# Designing a minibinder against UPF0225 protein DesfrDRAFT_0989

Target, the bacterial UPF0225 protein DesfrDRAFT_0989: MTDPCPCGSGLSFEACCGPYLDGKPAPTAEALMRSRYTAYARNDMAHLERTLAPRQRAAFRPAETLAWSADVVWTGLTVLAVTDGGPDDDTGVVEFRAAFEKAGEPMTLHERSRFKKKDGCWVYVDGRPGSTEPAPAPAAPKAGRNDPCPCGSGKKYKRCCGR

Starting binder: DEELRKFLDPQDKAPLLFVAHLLRKAAAAGARRLSPRDRRVVRQAVAMLRHKRRVMRADRRRRQ

A model of the two together, with the target as the first chain:
Amino acid sequence: MTDPCPCGSGLSFEACCGPYLDGKPAPTAEALMRSRYTAYARNDMAHLERTLAPRQRAAFRPAETLAWSADVVWTGLTVLAVTDGGPDDDTGVVEFRAAFEKAGEPMTLHERSRFKKKDGCWVYVDGRPGSTEPAPAPAAPKAGRNDPCPCGSGKKYKRCCGR
Amino acid sequence: DEELRKFLDPQDKAPLLFVAHLLRKAAAAGARRLSPRDRRVVRQAVAMLRHKRRVMRADRRRRQ
């Protein structure tokens, strides 16, 4: 009897966001962000409140937020990019698109959210609108050390042309 | 206000996006006014934003 996690990780709720909603500290900024999405989807205002940085938390009004959310259905989450935010980092950025419906109207929230670790626990700090389209590819290809070699061998650049 | 936008969290931004959506939809359809349902949604979102602005301004004053 396992429900899939609302965050779309492919794991069950109990194996993904459930422990974090129960109070386990998220180990990464991405895990925190996914848990906050799941909390939105489940109307878990306590989790949202305790995972805000102090300035944001001081302004959080759980009853009013819940009232607005009464007819909101979160319909999907896509993580687009993660910068830092690993277990050993103190800051992290997660860019995502979250789909929801309000009063039957489909909507998308696209945000680049900043997180920090406070007293060993990740919290949401602020965010800005994300890009609506990916940046164009550079005109000239750049082969990173682990990128496929531009010669077309299928090997990593560092093991082929970058030796 | 740019500082207010940085003070908002995603739960504040979703109402703002929805208000903008409703206004664009009404304009595209040539509608004269929003429906009573949509007007209530807009009022609710505005009330949430007014609260955030008030808290932000109070926080700023305490730091002066």

All structures and binding effects here came from computation, not measurement.

## Round 1

The binder's edits were leucine 8 to proline, proline 15 to lysine and lysine 52 to glutamine. On the target, Leu8 had grazed Gln56 and Tyr124, Pro15 had rested on Trp68, and Lys52 on Ala59. Through these edits, predicted affinity fell, and the starting binder remained the parent sequence. No reliable bound structure emerged to explain why.

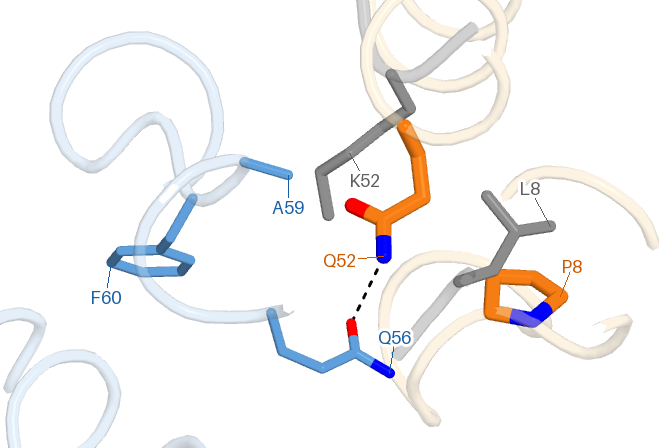
Leucine 8 to proline and lysine 52 to glutamine (old side chains gray, new orange) beside target Gln56, Ala59 and Phe60 (blue). The close-ups each come from a single predicted structure, whose polar contacts are dashed; the text goes by what most predictions agree on, which may be fewer bonds.

## Round 2

The edit was valine 41 to tryptophan, in the binder's third helix, where valine only brushed target Trp68. When it was introduced, predicted binding improved greatly, and the variant became the parent sequence. Trp41 lay against target Lys102 and Ala103, suggesting that its broad ring covered surface beyond valine's reach.

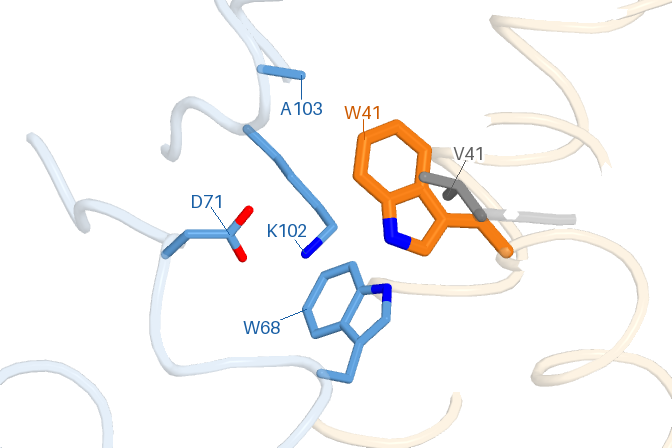
Valine 41 to tryptophan, with target Trp68, Lys102 and Ala103.

## Round 3

This round combined phenylalanine 7 to tryptophan, alanine 14 to leucine and aspartate 59 to glutamate. Phe7 and Asp59 had contacted target Arg55, and Ala14 target Trp68 and Phe100. The edits strongly disfavored predicted binding and were dropped. Leu14 additionally reached target Trp74, possibly crowding these aromatic residues, while position 59 lost its salt bridge.

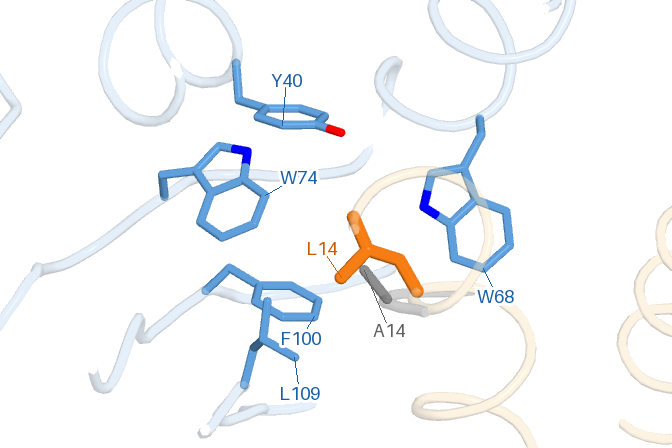
Alanine 14 to leucine, with target Trp68, Trp74 and Phe100.

## Round 4

Next came phenylalanine 7 to isoleucine, phenylalanine 18 to tyrosine and histidine 21 to tyrosine. On the target, Phe7 had touched Arg55, Phe18 had sat among Trp68, Lys102, Glu105 and Met107, and His21 had hydrogen-bonded to Glu105. Against the parent sequence, the variant was predicted to bind far more weakly. Its placement was uncertain, leaving the cause unresolved.

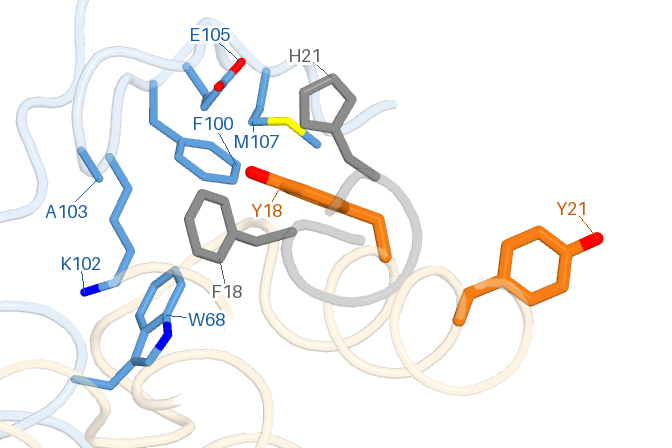
Phenylalanine 18 and histidine 21 to tyrosine, overlaid on the parent's pose near target Lys102, Glu105 and Met107.

## Round 5

The edits were aspartate 9 to histidine, lysine 13 to alanine and histidine 51 to asparagine. The old residues had hydrogen-bonded to target Gln56, Gly127 and Ala59, respectively, and Lys13 had paired with target Glu111. On evaluation, the combination badly hurt predicted binding. No dependable complex was modelled, though alanine's inability to form lysine's salt bridge may have contributed.

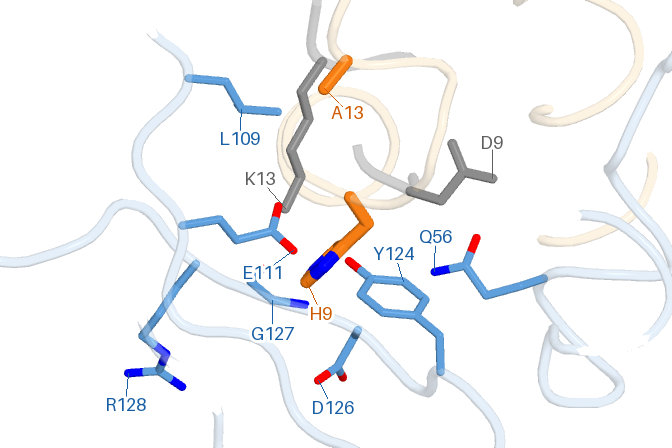
Aspartate 9 to histidine and lysine 13 to alanine, overlaid on the parent's pose near target Gln56, Glu111 and Gly127.

## Round 6

Lysine 6 to glutamate accompanied glutamine 11 to leucine and histidine 51 to arginine. On the target, Lys6 had hydrogen-bonded to Gln56, Gln11 to Tyr40, and His51 to Ala59. With these modifications, predicted affinity fell. Glu6 and Arg51 gained salt bridges to target Arg128 and Glu64, but the hydrogen bonds at binder positions 6 and 11 disappeared, and target Arg61 may have repelled Arg51.

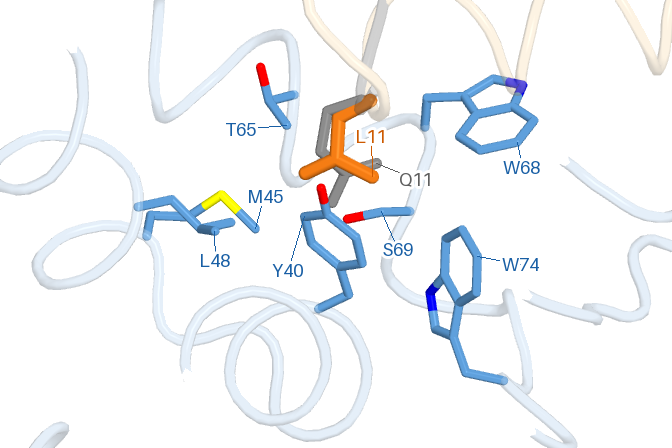
Glutamine 11 to leucine, with target Tyr40, Thr65 and Trp74.

## Round 7

The edits were proline 15 to phenylalanine, leucine 16 to isoleucine and aspartate 59 to glutamate. Pro15 had touched target Trp68, Leu16 had lacked a steady partner, and Asp59 had paired with target Arg55. When they were introduced, predicted binding improved, and all three entered the parent sequence. Phe15 kept the Trp68 contact, Ile16 stayed unengaged, and Glu59 added packing to its salt bridge. Aromatic contact or a more regular second helix might explain the gain, but no edit was isolated.

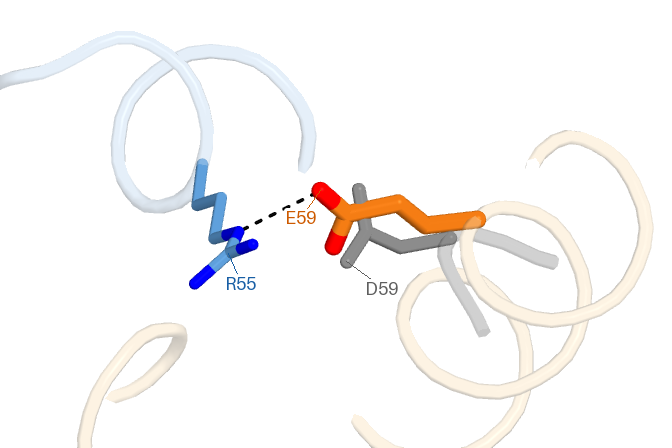
Aspartate 59 to glutamate, with target Arg55.

## Round 8

This round combined phenylalanine 7 to asparagine, aspartate 9 to histidine and tryptophan 41 to glutamine. On the target, Phe7 had met Arg55 and Ala59, Asp9 had met Gln56 and Tyr124, and Trp41 had covered Lys102 and Ala103. The edits strongly disfavored computed binding. His9 shifted to target Phe60, while Asn7 and Gln41 made only glancing contacts, so lost aromatic packing was a plausible cause.

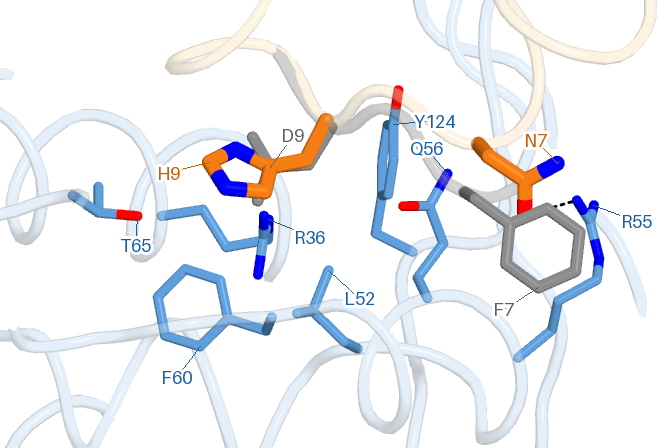
Aspartate 9 to histidine and phenylalanine 7 to asparagine, with target Arg55, Gln56 and Phe60.

## Round 9

Glutamine 11 to glutamate altered a second-helix residue resting on target Tyr40. Variant and parent sequence were predicted to bind about equally, so the parent stayed. Glu11 kept that contact and reached target Trp68, but formed no salt bridge that might have rewarded its charge.

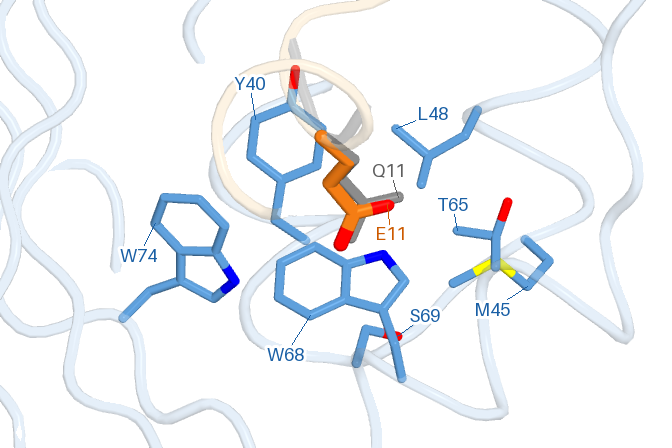
Glutamine 11 to glutamate, with target Tyr40 and Trp68.

## Round 10

The edits were glutamate 3 to lysine, arginine 5 to lysine and glutamate 59 to arginine. Both glutamates had paired with target Arg55, and Arg5 had contacted target Gln56, Gly127 and Arg128. The combination neither helped nor hurt predicted binding and was not kept. Both lysines lacked steady contacts, while Arg59 still leaned on Arg55, suggesting that the salt bridges were dispensable.

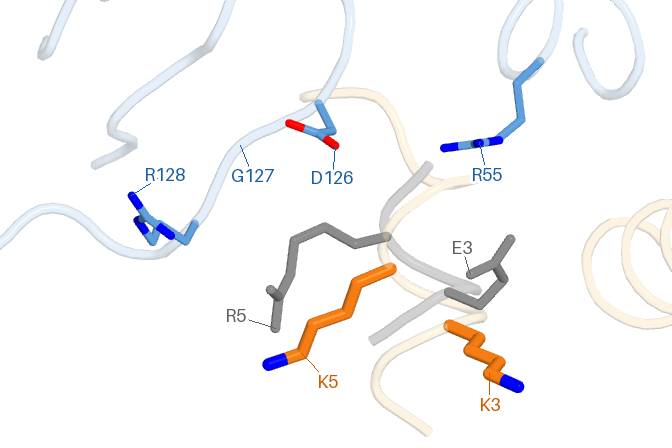
Arginine 5 and glutamate 3 to lysine, with target Arg55 and Arg128.

## Round 11

Arginine 63 to alanine removed a positive charge near target Arg55. Through this edit, predicted affinity held steady, and the parent sequence was retained. Ala63 had no lasting contact; any repulsion at the binder's end had probably been minor.

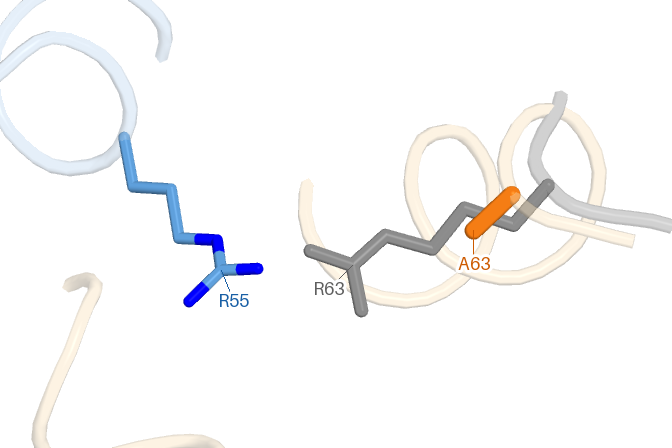
Arginine 63 to alanine, with target Arg55.

## Round 12

Aspartate 9 to threonine changed a loop residue touching target Gln56 and Tyr124. When it was introduced, predicted binding was essentially unchanged, and aspartate stayed. Thr9 met target Leu52 instead, perhaps an even trade.

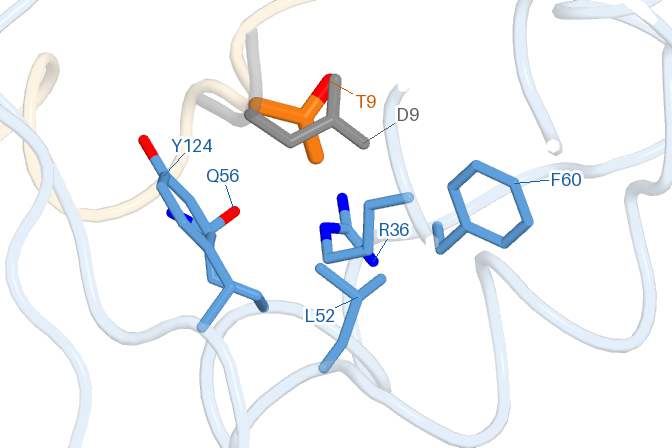
Aspartate 9 to threonine, with target Leu52, Gln56 and Tyr124.

## Round 13

The second helix received proline 10 to tyrosine, phenylalanine 15 to methionine and lysine 25 to asparagine. On the target, Pro10 had sat against Tyr40 and Tyr124, Phe15 against Trp68, and Lys25 had paired with Glu105. These edits strongly disfavored predicted binding. Tyr10 exchanged target Tyr124 for Phe96, Leu109 and Glu111, Met15 stayed on Trp68, and Asn25 lost the salt bridge. Either the added bulk or the missing charge could have contributed.

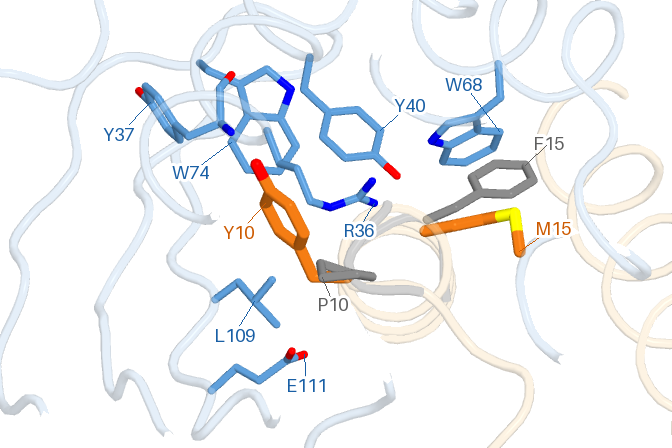
Proline 10 to tyrosine and phenylalanine 15 to methionine, with target Tyr40, Trp68 and Glu111.

## Round 14

Glutamate 3 to glutamine neutralized a partner of target Arg55. The variant was predicted to bind much like the parent sequence, which stayed. Gln3 made no steady contact, although a new salt bridge from binder Glu2 to target Arg128 may have compensated.

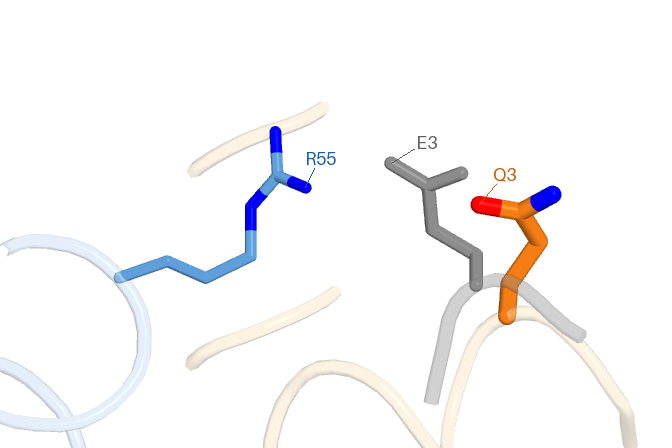
Glutamate 3 to glutamine, with target Arg55.

## Round 15

The edits were aspartate 9 to asparagine, glutamine 11 to methionine and glutamate 59 to aspartate. On the target, Asp9 had contacted Gln56 and Tyr124, Gln11 had touched Tyr40, and Glu59 had paired with Arg55. Together they neither helped nor hurt computed binding and were dropped. Those contacts all survived, and Met11 also reached target Thr65, Trp68 and Trp74, apparently to little net benefit.

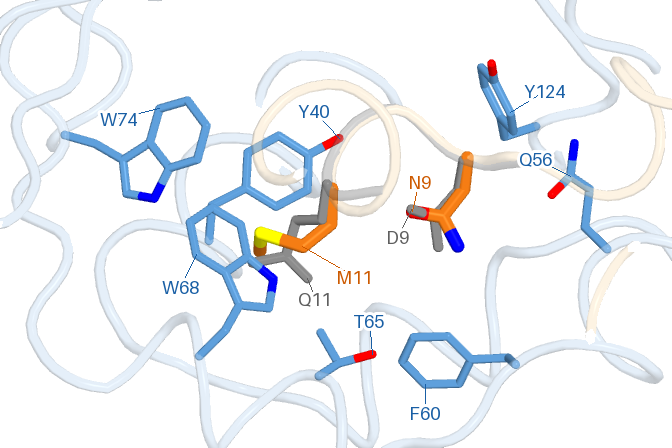
Glutamine 11 to methionine and aspartate 9 to asparagine, with target Tyr40, Gln56 and Trp74.

## Round 16

Glutamate 3 to aspartate shortened a side chain paired with target Arg55. With this modification, predicted affinity held steady, and the parent sequence stood. Asp3 lost the salt bridge, again suggesting that it mattered little.

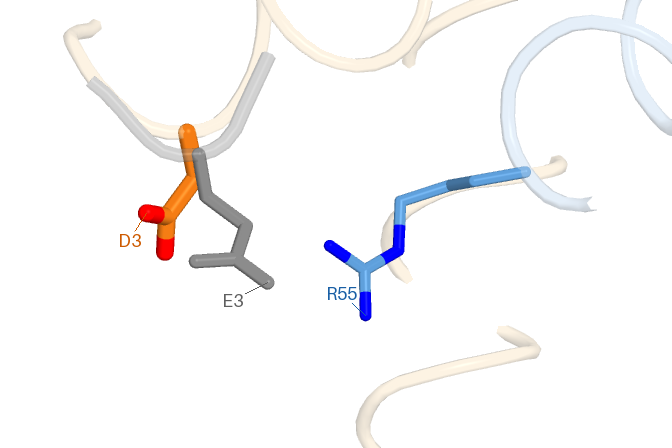
Glutamate 3 to aspartate, with target Arg55.

## Round 17

Alanine 14 to isoleucine enlarged a residue facing target Phe100. When it was introduced, predicted binding weakened. Ile14 touched target Trp68, Val72, Trp74, Phe100 and Leu109, but its branched side chain may have crowded the site or suited the helix less well.

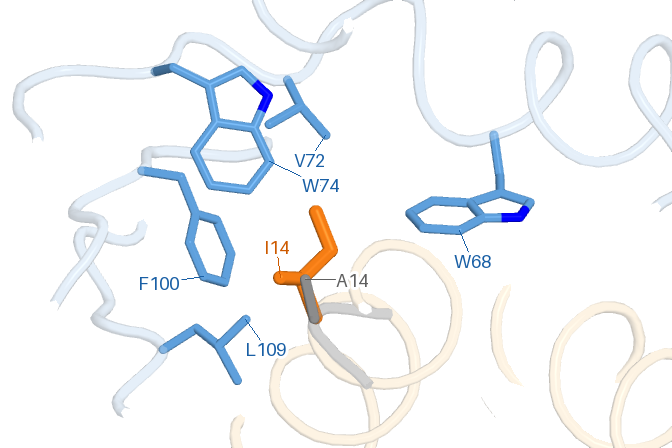
Alanine 14 to isoleucine, with target Trp68, Trp74 and Phe100.

## Final design and the target's preferences

The best design came from round 7 and was predicted to bind far better than the start. It carried proline 15 to phenylalanine, leucine 16 to isoleucine, valine 41 to tryptophan and aspartate 59 to glutamate.

Final binder: DEELRKFLDPQDKAFILFVAHLLRKAAAAGARRLSPRDRRWVRQAVAMLRHKRRVMRAERRRRQ

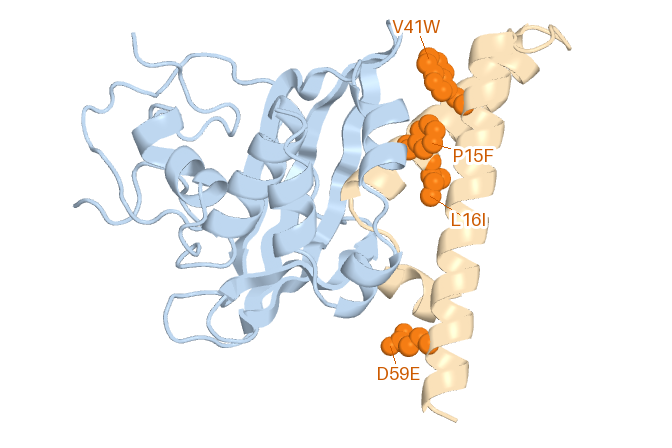
The final complex, with the target pale blue, the binder pale orange and the changed side chains as orange spheres.

The predictions most clearly favored a large aromatic residue at binder position 41, against target Lys102 and Ala103, and a small one at position 14, facing target Phe100. Combined edits gave less direct support for keeping the binder's rings at Phe7, Phe15 and Phe18, its compact Pro10, its hydrogen-bonding His21 and His51, and its positive Lys13 and Lys25 opposite target Glu111 and Glu105.

Binder positions 3, 5, 9, 11, 59 and 63 accepted some substitutions, and adjusting charges near target Arg55 brought little predicted change. The predictions argued against enlarging position 14 or replacing several core contact residues at once, even when the replacements touched more of the target.